The target was the DNA translocase FtsK from Sphingobium, possibly a single domain of it.

Target sequence: MYEGHDGRPEPSRPAPAPTADDAERFTAALSLVVDHQNASTSWLQRQMRIGYNSAQRLIEELERKGVVGPPNHIGKRDVLISAGGQPAIAIATA

Starting nanobody, numbered sequentially along its chain: EVQLVESGGGLVQTGDSLRLSCAASGSVSGVLSIAWFRQAPGKQRELVARVIANGGTQYADFAKVRFTISRDTAKQTVYLQMSSLRPEDTAVYYCAVAAVLSDYWGQGTQVTVSS

Folding the sequences together gives this model.
């Protein structure tokens, strides 16, 4: 059973490690979405000057990590983390 | 990096309560959320409950009445209190930590609810 068949392609195995560019894009997307409290894919696409599919993948990753909620019946998503760039929950810190 | 160990699963009867624990060891920065997911045989893994960076919580519709997620920061432990358990709650329950640059998953704990 391919876990990726539920709406997206399964990545090659082993999965590639994120590149510095991938990490930079995600971090930028996170900051934009949280700072502006806007989880619109088209808005993010315009802010970052990237393709729609790239923006959609970033939004879906933000949803998976709990930064944004799922789309409602009109496709709008809530931003679940407050503006101001609050750090993540501390876990396993000394 | 962080290691996650779930515990508290087992075989219980319909109507019982059960508390799952997720103990974290090690360290990670940039934690965005801590969540419980479950996967029943033949089904996709699904969110049960999540604690979000601002302290808020998110629950799946099936869980919002019967389950409570909570956190003990002093013990670095996250709990899932499950009440009024039903056979359809039978699944492997996973703890997950989502950080900005990484994800961590436990190996899961089995919950089986008999009639």
């Amino acid at each position: 059973m391919y876990e990726g068949h539920d709406g997206r392609p399964e990545p090659s195995r082993p999965a590639p490690a994120p590149t510095a560019d991938d990490a930079e894009r995600f971090t930028a997307a996170l900051s934009l979405v949280v700072d502006h409290q806007n989880a619109s894919t088209s808005w993010l696409q315009r802010q970052m000057r990237i393709g729609y599919n790239s923006a959609q993948r970033l939004i879906e990753e933000l949803e998976r990590k709990g930064v944004v909620g799922p789309p409602n019946h009109i496709g709008k998503r809530d931003v679940l983390i407050s503006a101001g760039g609050q750090p993540a929950i501390a876990i396993a810190t000394a | 990096e962080v290691q996650l160990v779930e515990s508290g699963g087992g075989l219980v009867q319909t109507g019982d309560s059960l508390r799952l624990s997720c103990a974290a060891s090690g360290s990670v920065s940039g934690v965005l959320s801590i969540a419980w997911f479950r996967q029943a045989p033949g089904k996709q893994r699904e969110l049960v409950a999540r604690v979000i960076a601002n302290g808020g919580t998110q629950y799946a519709d099936f869980a919002k009445v019967r389950f409570t997620i909570s956190r003990d920061t002093a013990k670095q432990t996250v709990y899932l209190q499950m009440s009024s358990l039903r056979p359809e709650d039978t699944a492997v329950y996973y703890c997950a930590v989502a950080a900005v640059l990484s994800d961590y998953w436990g190996q899961g704990t089995q919950v089986t609810v008999s009639s």

Every structure and effect described here was computed, and none rests on a binding measurement.

The first candidate, V28A+S102D, was predicted to boost binding. In CDR1, Val28 had rested against the target's Ile91, whereas the smaller Ala28 formed a backbone-to-backbone hydrogen bond with it. Nearby, the binder's Gly26 and Ser27 engaged the target's Thr93 and Ala92, suggesting that the two chains had drawn closer. In CDR3, Asp102 lost the backbone hydrogen bond that Ser102 had made to the target's Lys65, but the binder's Val100 gained one. Both mutations entered the working design, their separate contributions unknown.

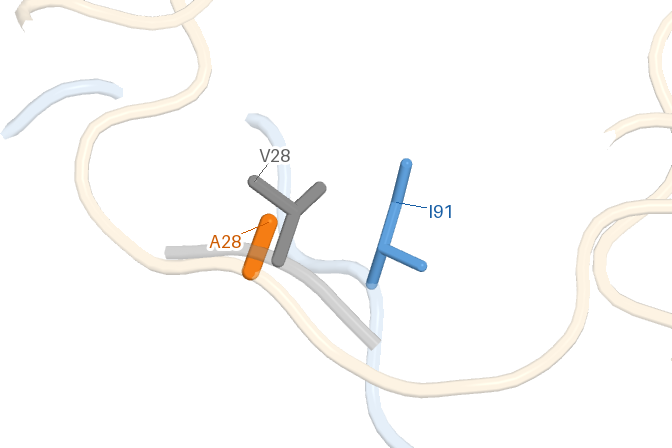
V28A beside the target's Ile91, with the old side chain in gray, the new one in orange and the target in blue. In every panel, a dashed line is a polar contact in that particular model; a bond that most other predictions lack is treated as absent in the text.

With A53L+A98F, a much stronger binder was expected. In CDR3, Phe98 lay against the target's Lys65 as alanine had, but an aromatic ring can cover far more of a lysine's hydrocarbon stem. In CDR2, Leu53 gave up alanine's contact with the target's Pro87 and only grazed Ile89, and the newly gained CDR1 contacts disappeared. The ring was therefore a plausible source of the gain, although this pair could not establish that. Both mutations were kept.

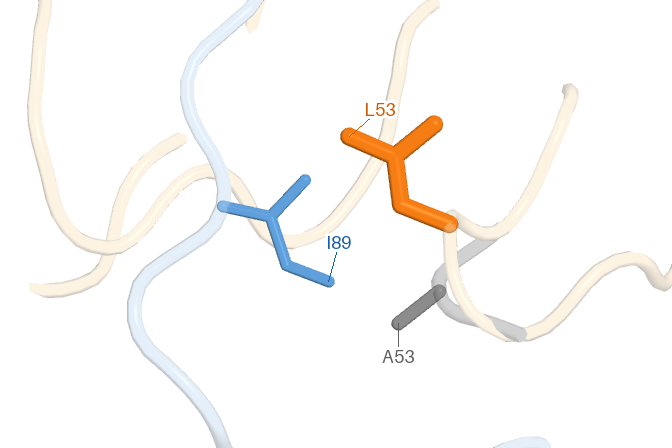
A53L near the target's Ile89.

N54L left predicted binding essentially unchanged. Asn54 in CDR2 had only brushed the target's Ile81 and Ser82, while leucine packed against Ile81 and Gln86 and made a backbone hydrogen bond to Ser82. These added contacts brought no evident benefit, and asparagine stayed.

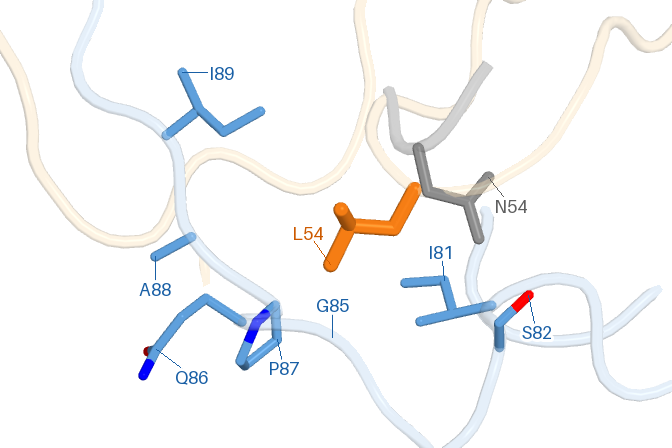
N54L with the target's Ile81, Ser82 and Gln86.

The CDR3 pair L101F+D102E was expected to bind about as well as the working design. Phe101 met the target's Ala23 just as leucine had, and Glu102, like aspartate, scarcely reached Lys65. The longer or bulkier side chains found no new partners, and the binder's Val100 lost its hydrogen bond to Lys65. Neither mutation was retained.

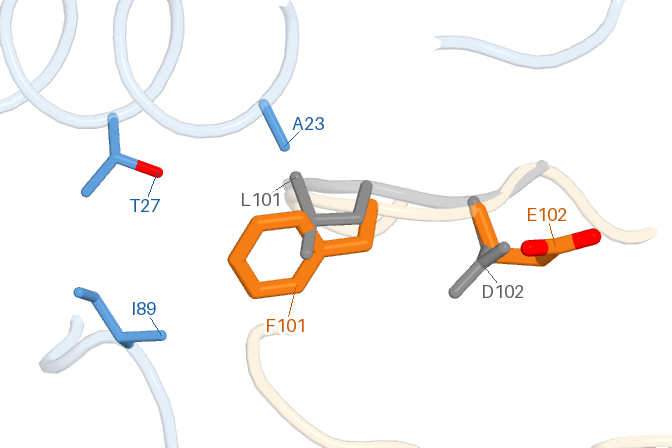
L101F+D102E with the target's Ala23, Thr27 and Ile89.

A28M+N54S was predicted to yield a stronger binder. Ala28 had by then only skimmed the target's Ile89, Ala90 and Ile91, and Met28 made no lasting contact at all. Ser54 settled against the target's Ile81, which asparagine had hardly touched. The nanobody also shifted, withdrawing its Val31 and Val97 from the target's Ile91 and its framework Gln76 from Ala92. The contacts did not readily explain the gain, but this candidate became the working design.

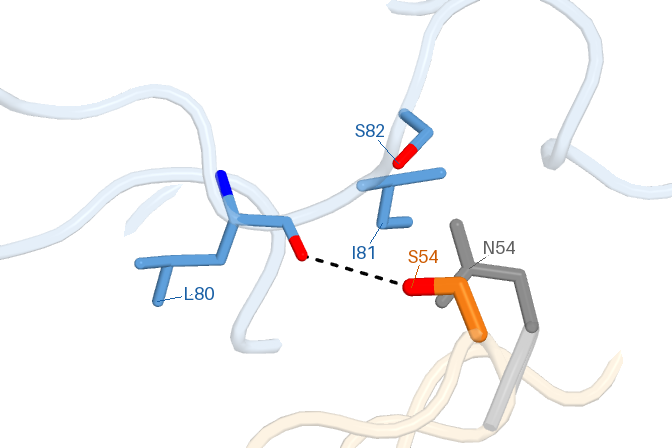
N54S beside the target's Leu80, Ile81 and Ser82.

F98L+L101M was predicted to diminish binding sharply. Leu98 still lay on the target's Lys65, and Met101 packed on Ala23, which leucine had only grazed. The pose moved, however: the binder's Leu32 left the target's Pro87 and its Ile52 left Ile81, while Leu53 picked up Ile89. Leucine may have been a poor substitute for the flat ring at position 98, though the methionine could also have contributed. The pair was rejected.

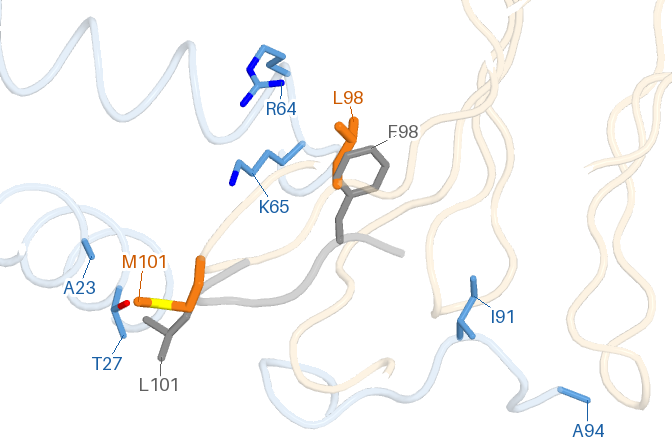
F98L+L101M with the target's Ala23, Thr27, Arg64 and Lys65.

A far weaker binder was expected from F98Y+D103P. Phe98 had covered the target's Lys65, and Asp103 in CDR3 had formed salt bridges with Arg64 and Lys65. Proline removed that negative charge and constrained the backbone, while tyrosine added a hydroxyl to the ring. The candidate could not be placed reliably on the target, so its contacts were unknown, and it was discarded.

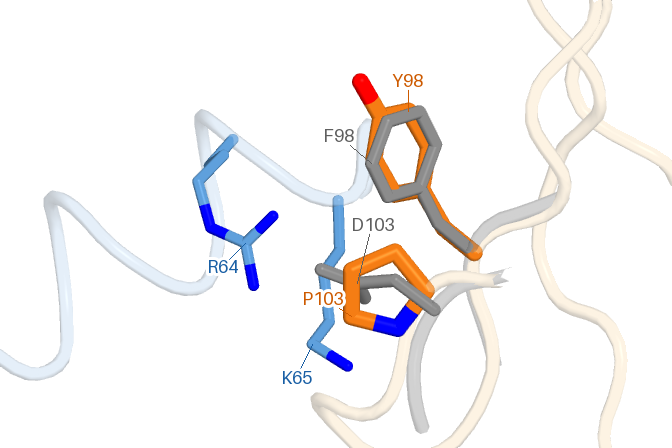
F98Y+D103P with the target's Arg64 and Lys65.

On its own, S54G boosted predicted binding. Glycine surrendered serine's contact with the target's Ile81, and the binder's Ile52 lost that partner too. In exchange, the neighboring Leu53 packed against both Ile81 and Pro87, and Leu32 in CDR1 reached the target's Phe26. Since leucine's extra contacts at position 54 had not helped, the likely value of glycine was in letting CDR2 seat its other residues. It joined the working design.

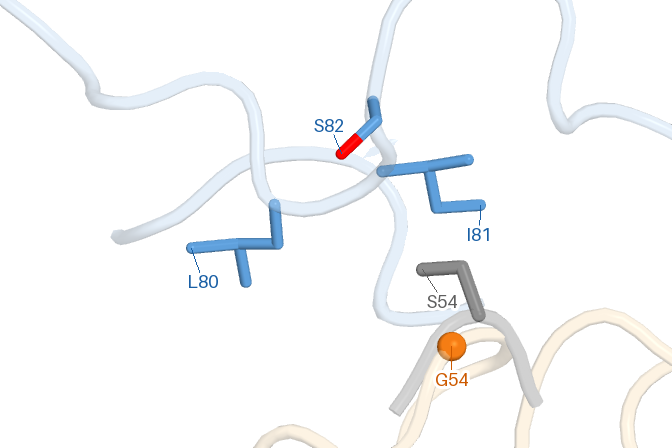
S54G near the target's Leu80, Ile81 and Ser82.

L32F+F98S was expected to make a much weaker binder. The binder's Leu32 had nestled among the target's Phe26, Leu30, Lys65, Val67 and Pro87, a largely nonpolar site that a rigid phenyl ring might overfill. Serine, meanwhile, could not reproduce the packing of Phe98 on Arg64 and Lys65. No dependable binding arrangement emerged, and both mutations were dropped.

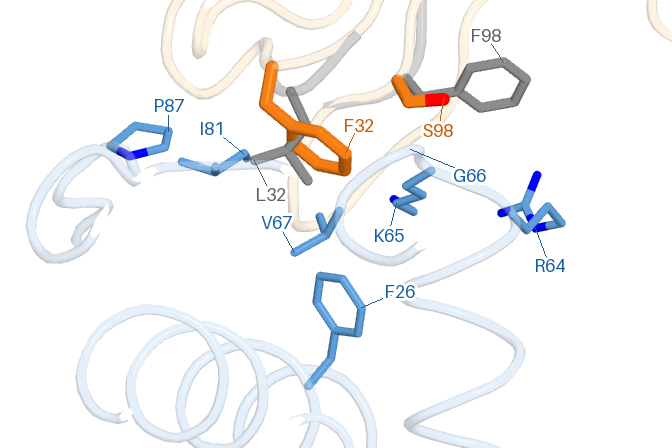
L32F+F98S with the target's Phe26, Arg64, Lys65, Val67 and Pro87.

The CDR1 mutation G30S was predicted to diminish binding. Glycine had made only glancing contact with the target's Pro87 and Ile89, whereas serine hydrogen-bonded to the backbone of Ala90. The pose shifted, and although the binder's Ile52 regained Ile81, its Val100 lost Pro87 and its Leu101 lost Ile89. The new bond apparently did not repay the lost hydrophobic packing, so glycine remained.

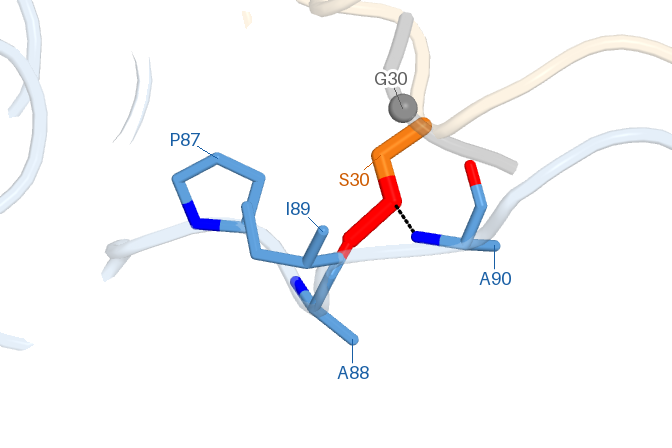
G30S beside the target's Pro87, Ile89 and Ala90.

For G54S+F98A, the prediction was a steep fall in binding. Gly54 had no stable contact to lose, but alanine removed the ring that had lain on the target's Arg64 and Lys65, and no trustworthy pose was found. Because serine at position 54 merely restored an earlier working design, which had docked, the loss of the pose pointed to F98A. The starting nanobody had managed with Ala98, so the design had apparently come to depend on the ring. The candidate was set aside.

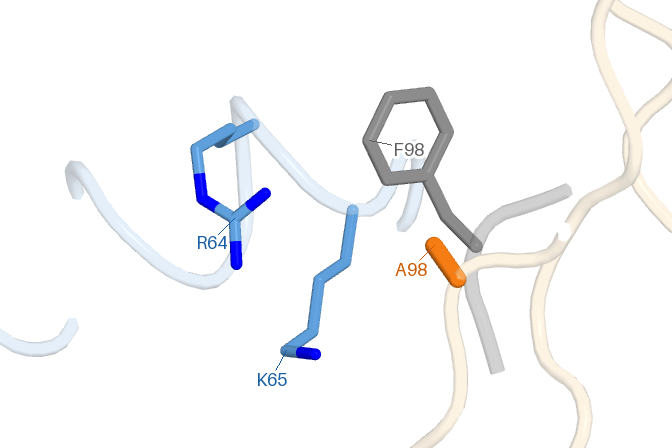
F98A with the target's Arg64 and Lys65.

S33F+L101R was also expected to be a far weaker binder. Ser33 in CDR1 had hydrogen-bonded to the backbone of the target's Lys65, which a phenylalanine side chain cannot do. Arginine put a charge where Leu101 had packed against the target's nonpolar Ile89. Either change might explain why the model found no convincing complex, and neither was kept.

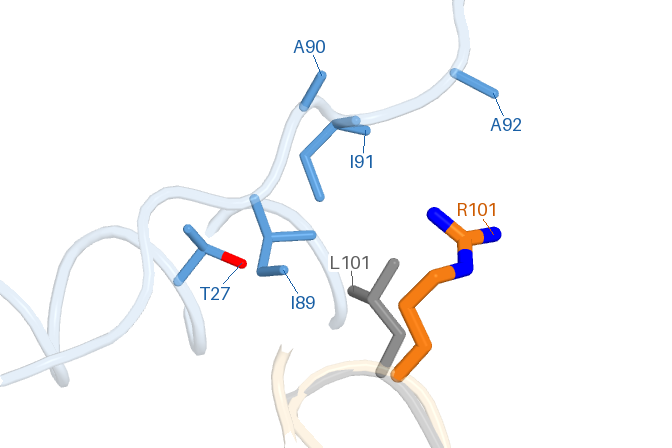
L101R near the target's Thr27, Ile89 and Ile91.

Predicted binding was greatly diminished by L53G+V100S. Gly53 retained only faint contact with the target's Ile81 and Pro87, where leucine had packed. Val100 had lain against the target's Phe26, Leu30, Pro87 and Ile89 and bonded through its backbone to Lys65, but serine barely reached this surface. The nanobody moved, and new contacts, including its Met28 with the target's Ile91, evidently failed to replace the two hydrophobic side chains. The working design stood.

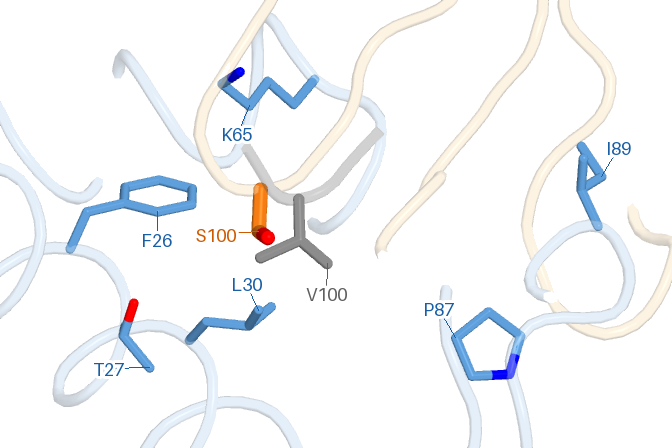
V100S with the target's Phe26, Leu30, Pro87 and Ile89.

S29L made no appreciable difference to predicted binding. Neither serine nor leucine at this CDR1 position held a steady contact with the target, so the added hydrophobic surface presumably went unused. Serine was retained.

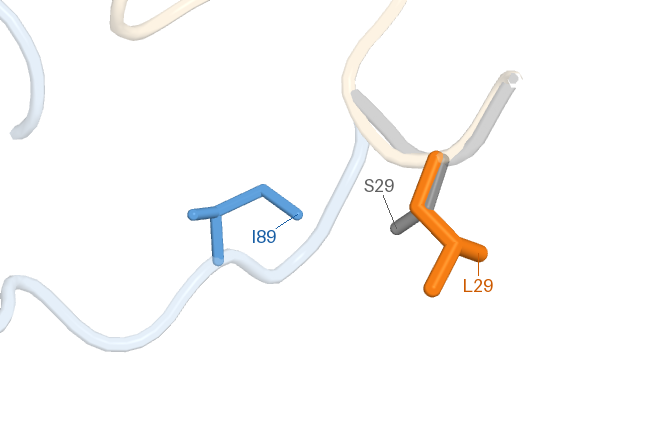
S29L near the target's Ile89.

The candidate carrying I52M+V100D was expected to be a weaker binder. In CDR2, Met52 preserved isoleucine's contact with the target's Leu80 and added Gly66. Asp100, however, only brushed the target's Phe26, Leu30 and Lys65, probably because a charged group is costly to bury in the nonpolar patch that valine had filled. As the pose shifted, the binder's Leu32 lost Pro87 and its Leu101 lost Ile89, despite some new packing elsewhere. The pair was not adopted.

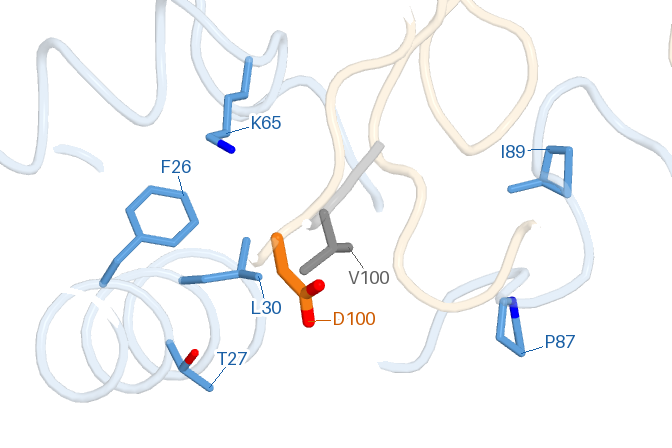
V100D with the target's Phe26, Leu30, Pro87 and Ile89.

G30A+I52D was predicted to diminish binding severely. Unlike glycine, Ala30 packed against the target's Pro87, but Asp52 hardly touched Leu80, a hydrophobic partner better suited to isoleucine. The nanobody shifted, pulling its Val100 off Pro87 and Ile89 and its Leu101 off Ile89. This resembled the displacement seen with G30S, so the aspartate was not necessarily the sole cause. Both mutations were rejected.

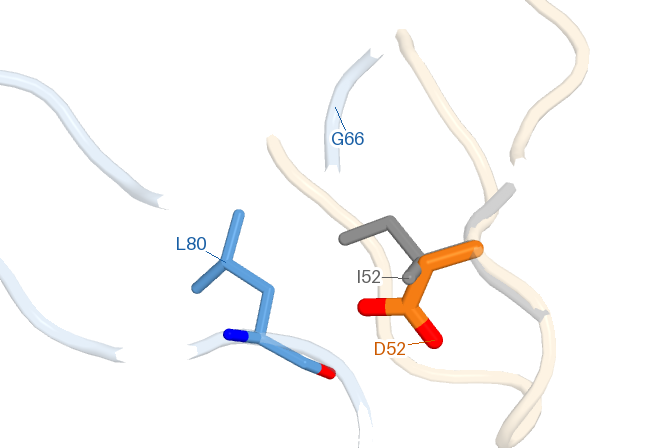
I52D beside the target's Gly66 and Leu80.

From L32H+F98P came another candidate expected to bind much more weakly. Histidine brought a polar ring to the position where Leu32 had contacted the target's Phe26, Leu30 and Val67. Proline removed the aromatic cover from Arg64 and Lys65 and may have distorted CDR3. No reliable pose was obtained, and the working design was unchanged.

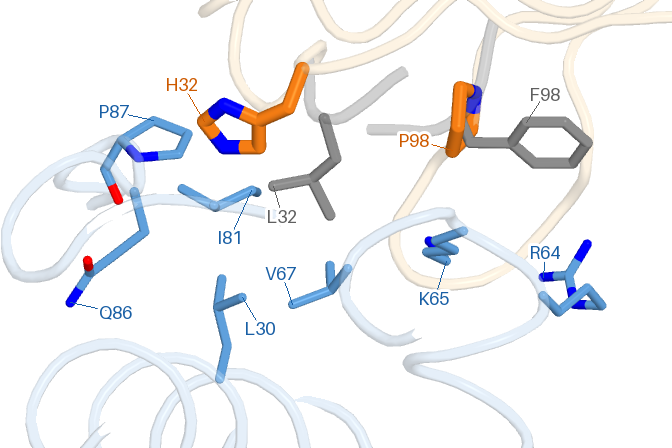
L32H+F98P with the target's Leu30, Arg64, Lys65 and Val67.

G30A+D103G brought a large drop in predicted binding. Gly103 could not form aspartate's salt bridges with the target's Arg64 and Lys65, and this time Ala30 made no stable contact. In the altered pose, the binder's Leu32, Leu53 and Val100 all left the target's Pro87, while new contacts formed with Ile89, Ile91 and Ala92. Both the missing charge and the side chain at position 30 were plausible causes, and neither mutation was carried forward.

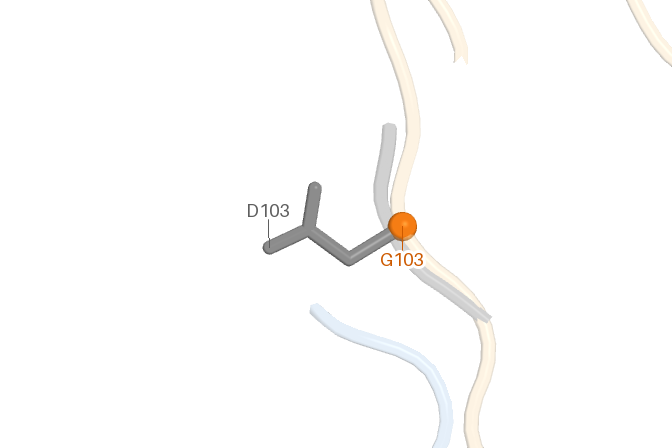
Close-up of the binder's D103G mutation.

S33V+D102L was predicted to produce a much weaker binder. Valine lacked the hydroxyl with which Ser33 had bonded to the backbone of the target's Lys65, and leucine removed a negative charge that had only just reached the same lysine. The candidate had no credible pose and was discarded. The lost hydrogen bond was the likelier cause, although the pairing left this open.

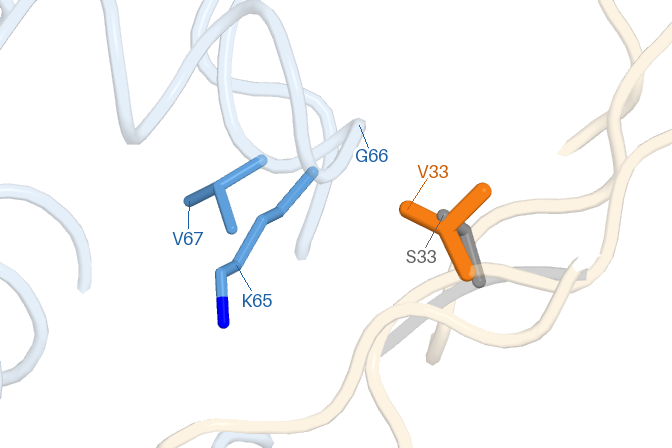
S33V with the target's Lys65, Gly66 and Val67.

The best design overall was thus the one completed by S54G, which differed from the start by V28M+A53L+N54G+A98F+S102D. It was expected to be a far stronger binder than the starting nanobody, and its interface was modelled with confidence.

Final sequence: EVQLVESGGGLVQTGDSLRLSCAASGSMSGVLSIAWFRQAPGKQRELVARVILGGGTQYADFAKVRFTISRDTAKQTVYLQMSSLRPEDTAVYYCAVFAVLDDYWGQGTQVTVSS

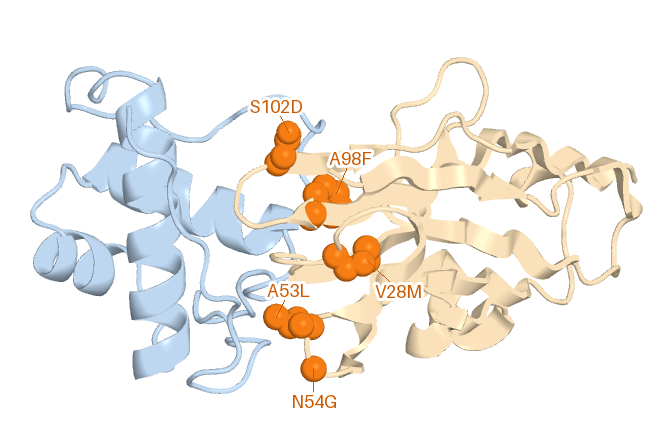
The final complex, with the target in pale blue, the binder in pale orange and the side chains that differ from the start as orange spheres.

The predictions favored a binder that gripped the target's helical Arg64 and Lys65 in several ways at once. Phenylalanine at binder position 98 covered these residues, and aspartate at 103 paired with their charges. The side chains of the binder's Ser33 and Arg50 bonded to their backbone, and the backbone of Ala99 and Val100 also bonded to Lys65. Beside this polar anchor, aliphatic side chains were favored: the binder's Leu32 and Val100 on the patch around the target's Phe26, Leu30 and Pro87, Ile52 on Leu80, Leu53 on Ile81 and Pro87, and Leu101 on Ile89. Glycine was preferred at binder positions 30 and 54.

The predictions disfavored candidates that replaced Phe98, Asp103 or Ser33, put rings at position 32, or placed polar or charged groups on the hydrophobic surface, although most of this evidence came from paired mutations. Extra bulk at position 29 or 54 offered no predicted gain, and new peripheral contacts did not appear to compensate for loosened packing on the target's Pro87 and Ile89.